Target, an acyl carrier protein from Actinomycetes: MNDDVYTFLTEVLADMNYDTAAVTPETELGPNGLDMESLAIAEVSIQVEDRYGVKFEEDEAEQLALMNLGQLVEEIVKRAAAVAK

Starting antibody Fv: VH: EVQLQESGPSLVKPSQTLSLTCSVTGDSVSREFWSWIRKFPGNKLEYMGYIFPFGRIYYHPSLKSRISITRDTSKNQYYLQLNSVTTEDTATYYCARGVRMYWGQGTSVTVSS VL: DIVLTQSPATLSVTPGDSVSLSCRASQSVKNYLHWYQQKSHESPRLLIKYIKTLASGIPSRFSGSGSGTDFTLSINSVETEDFGMYFCQQARNELLTFGGGTKLEIK

Backbone model:
Amino acid sequence: MNDDVYTFLTEVLADMNYDTAAVTPETELGPNGLDMESLAIAEVSIQVEDRYGVKFEEDEAEQLALMNLGQLVEEIVKRAAAVAK
Amino acid sequence: EVQLQESGPSLVKPSQTLSLTCSVTGDSVSREFWSWIRKFPGNKLEYMGYIFPFGRIYYHPSLKSRISITRDTSKNQYYLQLNSVTTEDTATYYCARGVRMYWGQGTSVTVSS
Amino acid sequence: DIVLTQSPATLSVTPGDSVSLSCRASQSVKNYLHWYQQKSHESPRLLIKYIKTLASGIPSRFSGSGSGTDFTLSINSVETEDFGMYFCQQARNELLTFGGGTKLEIK
């Protein structure tokens, strides 16, 4: 599950023309990492929901912008398990 | 598949308010960013504003004093209001899901006496 | 404001020619540069997102390249359905802007 989600996220980032060769679970989405703009973060959240049924609410944008990839994977896995129940 | 359809008047008098509706099928207006874009005579495109997925609404600075974008999730529609129009607001108006993915057919609006 | 300047304004070609359309930004737009096609009496459609990623259903004769401030849309062997307007668009900041467009027309 974690490896599947991580792989999916790196594929999404590659489609958005980010250099994924240097990406690790510690890579931040924000300014100290990928420096993703708000619209790019929104696109990632939409792709996650389409693939895993995991929903991020409108007030969660700041949380997403502060995460690294490992944290994002853990959050997706946690919420996906809750949806399956 | 996502479909967007603009509706509203084709003719508006100067100083009146232009009101347009975008009807959406195949996606929820609560979940993406939804924009209004216009194309002027002479093929210039302008982003008027959008509802950002995380609740924030952005308006083009030149329009900020007279534009309003709202949504109604129960009807799966979103709306443009542009107050105090002039002939310079004559354009084709498009609604769009995301800045890069799906556009409506467009609706031509003329502002004239 | 990030100003996008497209050149040439009009490009007249014969089907089968290969062409390049230029988009230049007044400041870096990073990877947030997209290309749209608009044919007569149609809505714009997305061709390329994030500089070089083809949108779904777009033929491989279209390609994008560039970085930072200088971007190119290339069409290898123009077909008759390719004539129309081409716009670049940046999404780096909240004030989203379009280029002035390049009209691709039959010679």

The site spans the target's Ala14 to Tyr18 and much of Asp35 to Glu58, where helices and loops mix acidic side chains with hydrophobic ones such as Leu39 and Ile46. Antibody residues are marked VH or VL, and unmarked residues are the target's; numbering is sequential along each chain. Every structure and verdict here is computed, and no affinity has been measured. Each step mutates the reference, the best design so far, and is compared with it.

What does VH R31I do, given that this CDR-H1 arginine lies against Glu49 and forms a salt bridge with it?

Prediction: The modelled interface deteriorates sharply, and the antibody can no longer be placed reliably. Isoleucine is short and uncharged, so the missing attraction to the acidic surface is the likely cause. The starting design remains the reference.

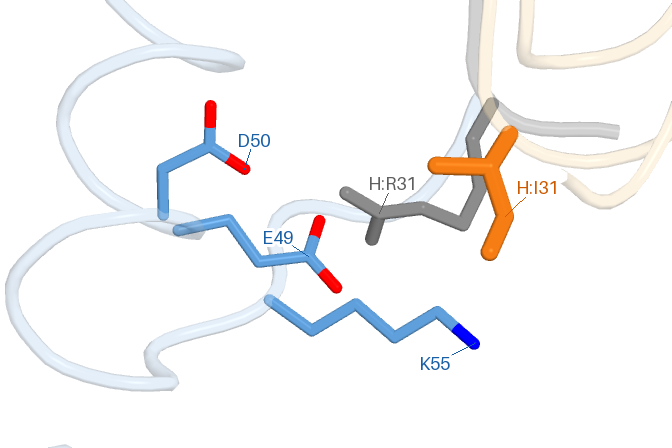
VH R31I, overlaid on the earlier pose near Glu49, Asp50 and Lys55, with the old side chain gray, the new one orange and target residues blue. These views use one predicted model apiece and draw its polar contacts as dashes; the discussion ignores those that don't recur across predictions.

How does VL N31Q fare, where the CDR-L1 asparagine hydrogen-bonds to the backbone of Met16?

Prediction: Predicted binding is stronger. Glutamine gives up that bond and rests against Asn17 and Tyr18. Its extra methylene probably lets a similar polar group reach further along this target loop. The mutation joins the reference.

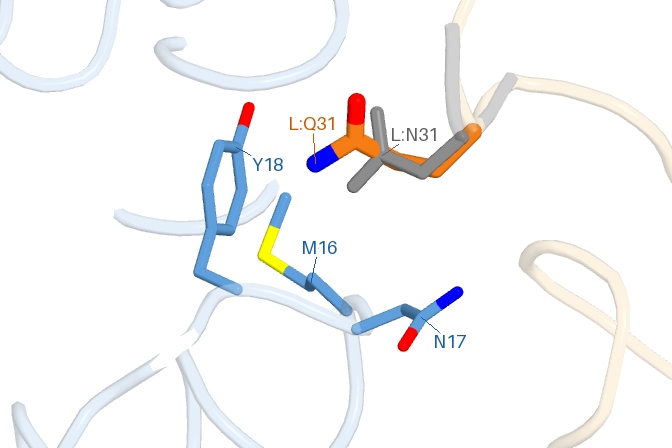
VL N31Q beside Met16, Asn17 and Tyr18.

What about VH F54N with VL Q31V/Y32N/K52S? VH Phe54 covers Lys55, Glu57 and Glu58, VL Gln31 meets Asn17 and Tyr18, and VL Lys52 hydrogen-bonds to Asn17. VL Tyr32 bonds to Tyr18 and the Glu37 backbone while leaning on Glu37 and Ala40.

Prediction: A large predicted loss follows, with no dependable pose, and the set is dropped. Shrinking the well-connected VL Tyr32 is a plausible cause, but the four mutations cannot be separated.

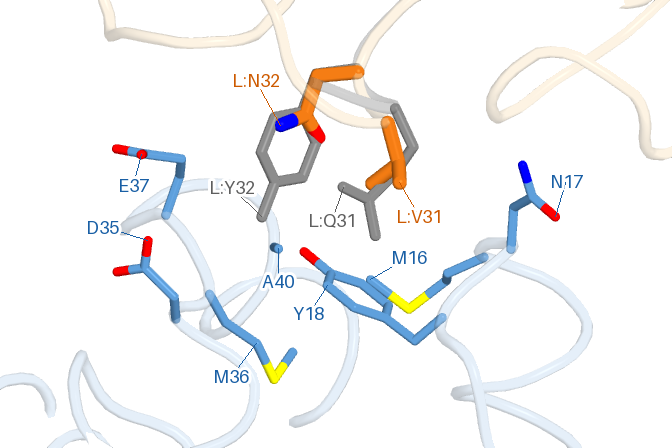
VL Q31V/Y32N among Met16, Asn17, Tyr18, Glu37 and Ala40.

What comes of VH E32Y with VL R92H? VH Glu32 touches Ile46 and sits near the like-charged Asp50, while VL Arg92 in CDR-L3 forms a salt bridge with Glu37.

Prediction: The variant is predicted to bind far more weakly, and its placement is uncertain. Any relief of repulsion may be outweighed by tyrosine's bulk or by mostly neutral histidine failing to pair with Glu37. Neither mutation is kept.

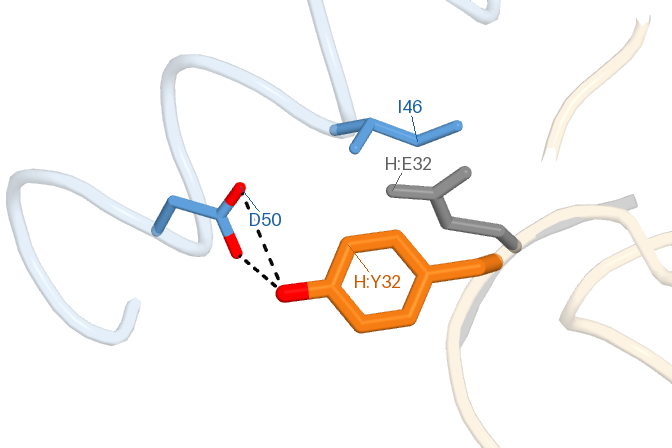
VH E32Y next to Ile46 and Asp50.

How does VH R56Y affect things, when this CDR-H2 arginine forms a salt bridge with Glu58?

Prediction: Predicted binding is essentially unchanged, so the reference stands. Tyrosine only grazes Glu58. VH Pro53 gains contact with Ile46 and VH Phe54 with Ala61, while VH Val99 leaves Ile46. The salt bridge appears dispensable, or else these adjustments offset it.

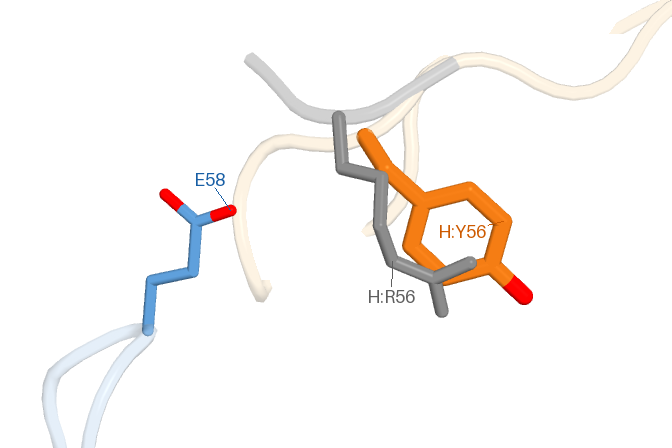
VH R56Y with Glu58.

What happens with VH F52I and VL Y50A? VH Phe52 rests on Leu39. VL Tyr50 in CDR-L2 lies against Met16 and Glu43, hydrogen-bonds to Glu43, and bonds through its backbone to Asn17.

Prediction: The modelled interface is much poorer, no trustworthy pose emerges, and both mutations are discarded. Alanine lacks the ring and hydroxyl that link two parts of the site, although the VH mutation may share the blame.

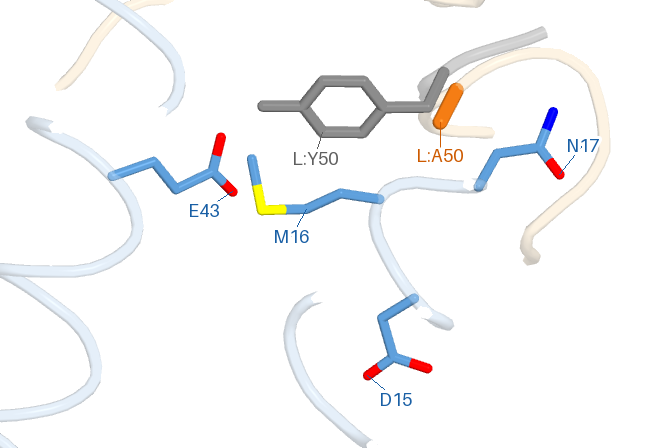
VL Y50A with Asp15, Met16, Asn17 and Glu43.

What is the effect of VL L96N, at a CDR-L3 leucine that just brushes Leu39 in the reference?

Prediction: Predicted binding is much weaker, and leucine stays. Asparagine also brushes Leu39, but the pose shifts: VH Val99 loses Glu43 and Ile46, and VH Arg100 loses its salt bridge with Asp50. The leucine may help seat the binding loops in a way a polar amide cannot.

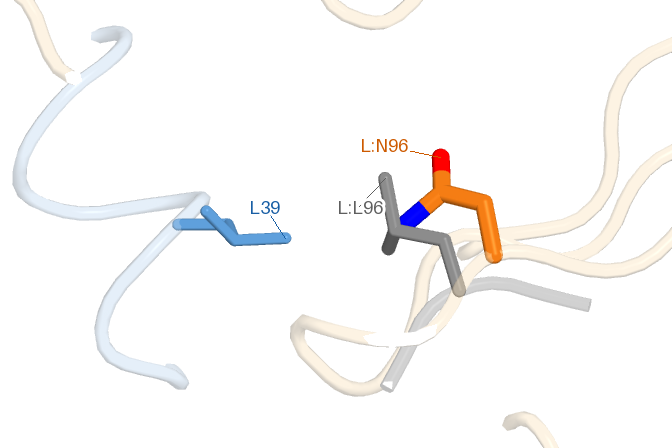
VL L96N near Leu39.

Where does VH R31T with VL E94K lead? VH Arg31 now pairs with Glu49 and Asp50, and VL Glu94 lightly touches Ser38 and Leu39.

Prediction: This is a heavy predicted loss and is not carried forward. Threonine scarcely reaches Glu49, and lysine only skims Ser38. The pose moves, breaking the VH Arg56 bridge to Glu58, the VH Arg100 bridge to Asp50 and VH Val99's contact with Ile46. As with R31I, removing the arginine is a likely cause, and positive charge added elsewhere does not make up for it.

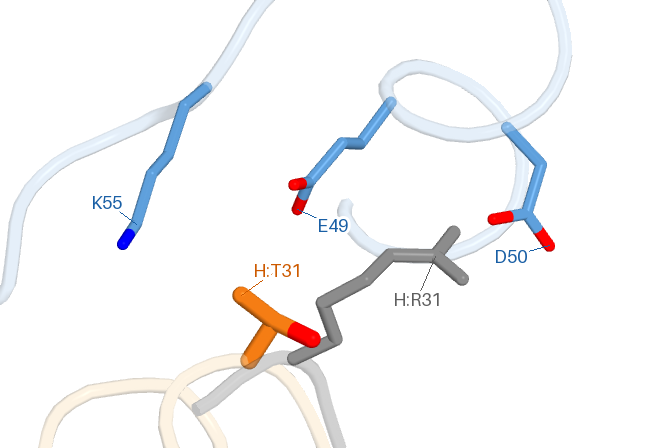
VH R31T facing Glu49, Asp50 and Lys55.

How does VH E32N/F54N turn out, with the glutamate on Ile46 close to Asp50, and the phenylalanine over Lys55, Glu57 and Glu58?

Prediction: The modelled interface improves, and both mutations enter the reference. VH Asn32 keeps the Ile46 contact, and VH Asn54 keeps Glu58. VH Phe33 gains Ile46 and VH Arg100 pairs with Glu43, while VH Arg56 loses its bridge and VH Val99 leaves Glu43 and Ile46. Removing a negative charge near Asp50 plausibly helps, though neither mutation is tested alone.

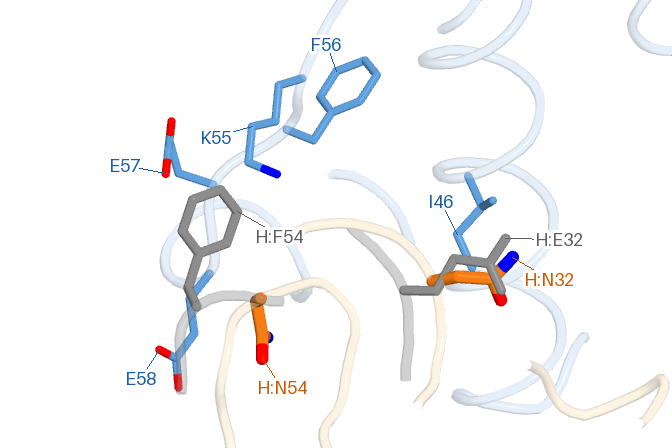
VH E32N/F54N with Ile46 and the stretch from Lys55 to Glu58.

What does VL A91R bring to a CDR-L3 position where alanine makes only glancing contact with Leu39?

Prediction: The design is predicted to bind much more weakly and is set aside. Yet the arginine forms a salt bridge with Glu43, and VL Tyr50 gains a hydrogen bond to the same residue. These contacts do not explain the loss.

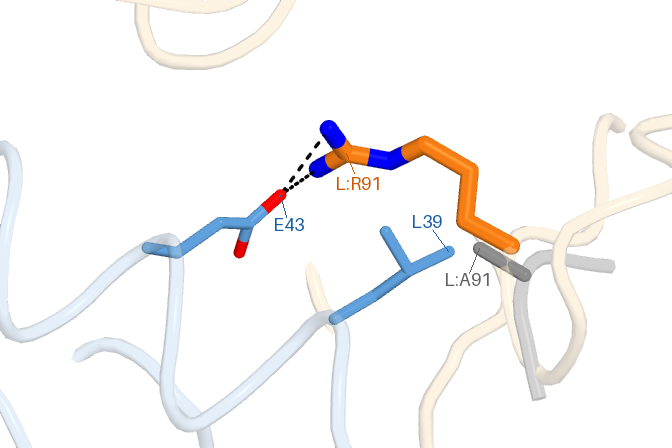
VL A91R with Leu39 and Glu43.

And VH N54R with VL Q31T/K52T/R92N? VH Asn54 touches Glu58, VL Gln31 lies on Asn17 and Tyr18, VL Lys52 meets Asn17, and VL Arg92 pairs with Glu37.

Prediction: Modelled binding falls steeply, leaving the reference in place. The antibody adopts a different pose, with VH Arg54 hydrogen-bonded to Gln47 and VL Asn92 bonded through its backbone to Ser38. VL Thr31 grazes Pro31, and VL Thr52 has no lasting contact. Giving up several VL anchors together may be what dislodges the earlier arrangement.

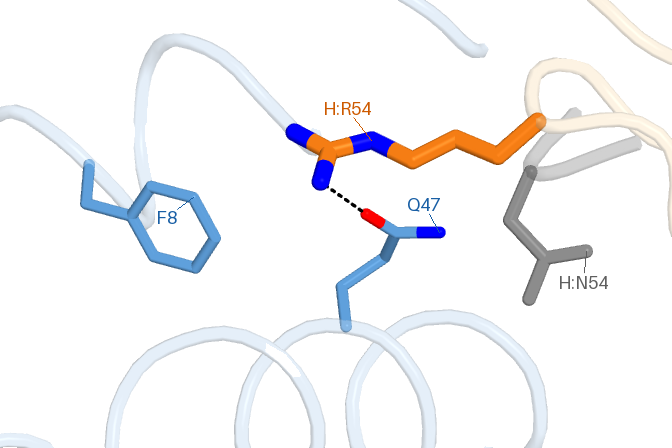
VH N54R with Phe8 and Gln47, the old binder overlaid on the new pose.

What follows from VH S30Y/N32L/R100M with VL R92K? VH Ser30 brushes Lys55, VH Asn32 rests on Ile46, VH Arg100 in CDR-H3 pairs with Glu43, and VL Arg92 pairs with Glu37.

Prediction: Predicted binding is weaker, so none is retained. VH Leu32 and VL Lys92 preserve their predecessors' contacts, but VH Tyr30 and VH Met100 find no consistent partner. VH Arg56 regains Glu58 as VH Phe52 loses Leu39. The missing CDR-H3 charge is a reasonable suspect.

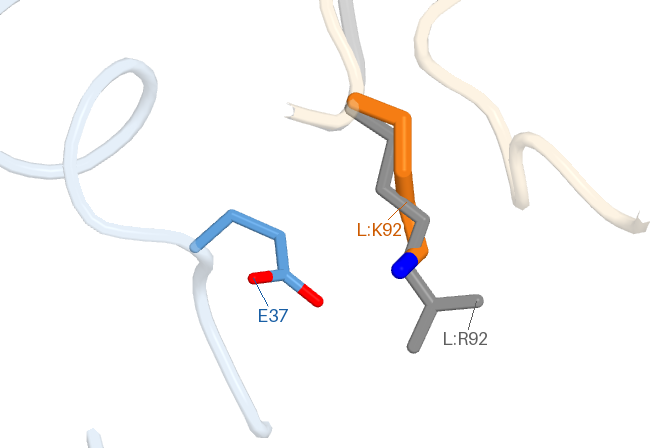
VL R92K opposite Glu37.

What results from VH P53V with VL Q31F, when the CDR-H2 proline touches Ile46 and the glutamine meets Asn17 and Tyr18?

Prediction: The modelled interface deteriorates greatly, with no reliable placement, and the pair is rejected. A rigid ring may fit poorly where glutamine lies, or valine may reshape CDR-H2; the two effects cannot be told apart.

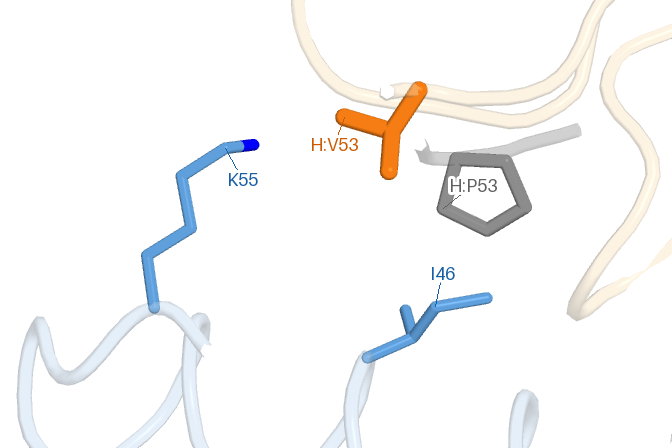
VH P53V near Ile46 and Lys55, overlaid on the earlier pose.

How do VH Y50F/F52L and VL I51V/R92Y perform together? VH Tyr50 skims Leu39, VH Phe52 rests on it, VL Ile51 skims Asn17, and VL Arg92 pairs with Glu37.

Prediction: They give a large predicted loss and are left behind. VH Phe50 and VL Val51 keep the faint contacts, VH Leu52 has no stable one, and VL Glu94 gains a hydrogen bond to Ser38. VL Tyr92 lies against Glu37 but cannot form a salt bridge, which probably contributes.

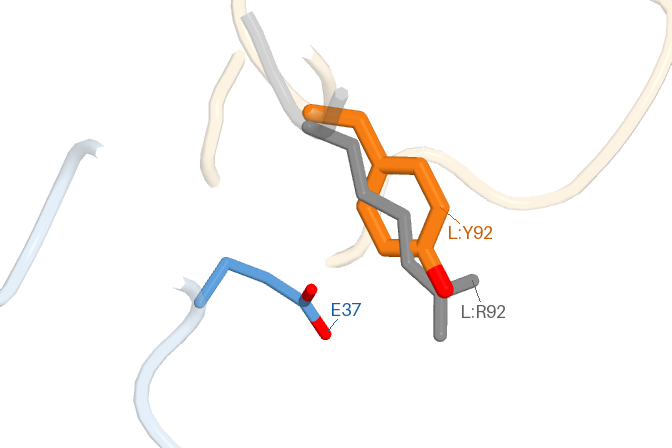
VL R92Y beside Glu37.

What is the result of VH F52L/P53Y with VL T53N/A91R? VH Phe52 rests on Leu39 and VH Pro53 on Ile46, VL Thr53 hydrogen-bonds to the Asp15 backbone, and VL Ala91 grazes Leu39.

Prediction: This variant is predicted to bind more tightly and becomes the reference. VH Tyr53 spreads across Ser45, Ile46 and Lys55, and VL Asn53 bonds to the backbones of Ala14 and Asp15. VH Leu52 only brushes Ala42, and VL Arg91 only brushes Leu39. VH Val99 returns to Glu43 and Ile46, VH Arg100 trades Glu43 for a hydrogen bond to Gln47, and VH Phe33 loses Ala42 and Ile46.

The broad ring and added backbone bonding are the likeliest contributors, though no mutation is isolated here. VL A91R is a predicted loss on its own, so its effect seems to be offset or altered by its companions.

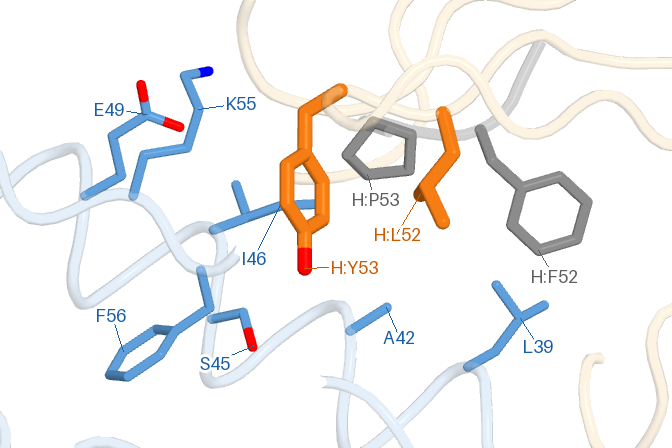
VH F52L/P53Y among Leu39, Ala42, Ser45, Ile46 and Lys55.

What about VH R56Y with VL N93T, where the arginine now only skims Glu58 and the asparagine skims Leu39?

Prediction: The modelled interface is about as good as before, and the reference is kept. Tyrosine settles against Glu58, while threonine remains in faint contact with Leu39. Both positions appear peripheral.

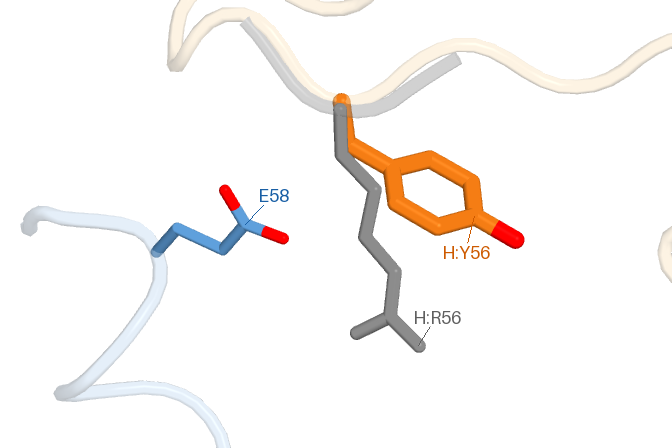
VH R56Y alongside Glu58.

What does VL K52N do, replacing a CDR-L2 lysine that lies against Asn17?

Prediction: Predicted binding holds level, and the mutation is not adopted. Asparagine hydrogen-bonds to Asn17, suggesting that this neutral partner accepts a polar contact without needing a charge.

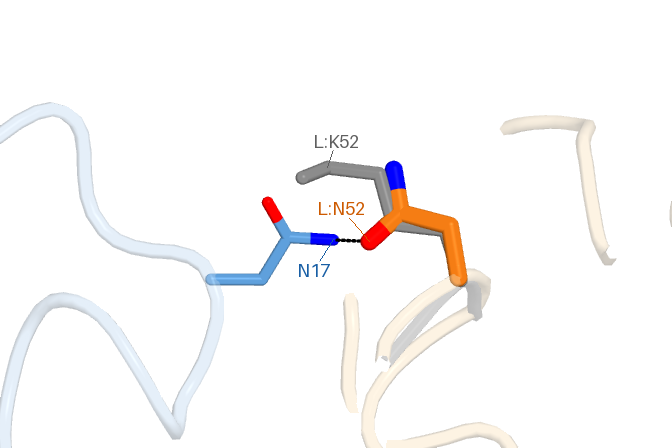
VL K52N with Asn17.

How does VH L52I/Y53R with VL Y32F/Y50F fare? VH Leu52 brushes Ala42, and VH Tyr53 covers Ser45, Ile46 and Lys55. Besides their ring contacts, VL Tyr32 hydrogen-bonds to Tyr18 and the Glu37 backbone, and VL Tyr50 to Glu43 and Asn17.

Prediction: Predicted binding is far weaker, no credible pose is found, and the reference stays. Phenylalanine lacks the hydroxyl for side-chain hydrogen bonds, and arginine brings positive charge near Lys55. Either could matter.

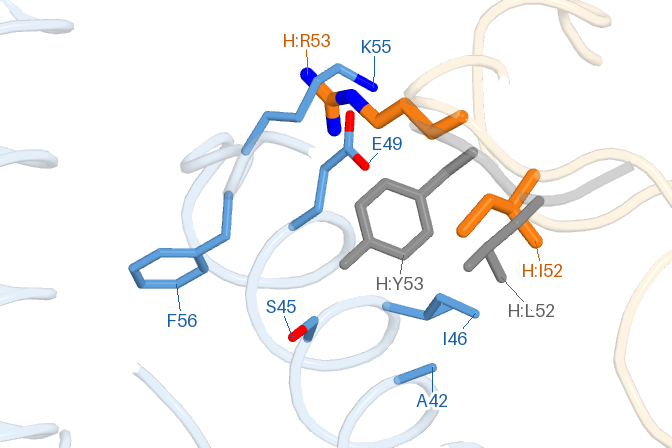
VH L52I/Y53R near Ala42, Ser45, Ile46 and Lys55, overlaid on the earlier pose.

The best design overall carries VH E32N/F52L/P53Y/F54N and VL N31Q/T53N/A91R. It is predicted to bind far more tightly than the start, with a confidently modelled interface.

Its sequence: VH: EVQLQESGPSLVKPSQTLSLTCSVTGDSVSRNFWSWIRKFPGNKLEYMGYILYNGRIYYHPSLKSRISITRDTSKNQYYLQLNSVTTEDTATYYCARGVRMYWGQGTSVTVSS VL: DIVLTQSPATLSVTPGDSVSLSCRASQSVKQYLHWYQQKSHESPRLLIKYIKNLASGIPSRFSGSGSGTDFTLSINSVETEDFGMYFCQQRRNELLTFGGGTKLEIK

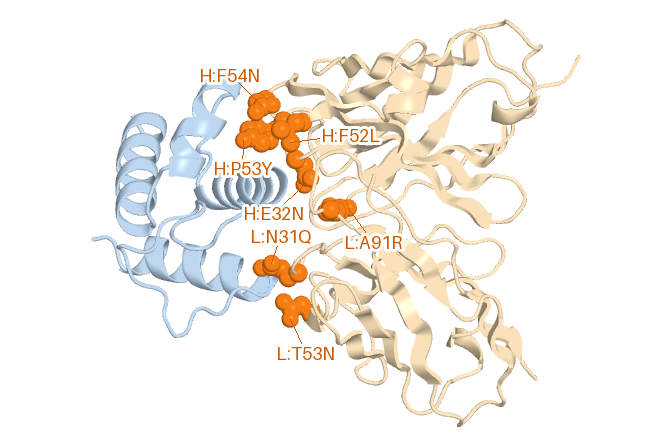
The final complex, with the target pale blue, the antibody pale orange and side chains that differ from the start as orange spheres.

What does this target want from a binder?

The predictions favor positive charges placed at particular acidic residues: VH Arg31 at Glu49, VH Arg100 at Asp50, VL Lys30 at Asp35 and Glu37, VL Lys49 at Asp15, and VL Arg92 at Glu37, where lysine can also pair. They favor tyrosines at VL 32 and 50 for combined packing and hydrogen bonding, and the amides VL Gln31 and VL Asn53 along Ala14 to Tyr18. Around Ile46 they favor VH Tyr53, VH Val99 and a neutral VH Asn32, with hydrophobic VL Leu96 by Leu39. Single mutations support VH Arg31, VL Gln31 and VL Leu96 directly; the rest is inferred from contacts and combined changes.

The models argue against removing those charges or tyrosines, putting asparagine at VL 96, or keeping an acid near Asp50. VH 56 and VL 52 tolerate some change, and an added salt bridge alone does not guarantee a predicted gain.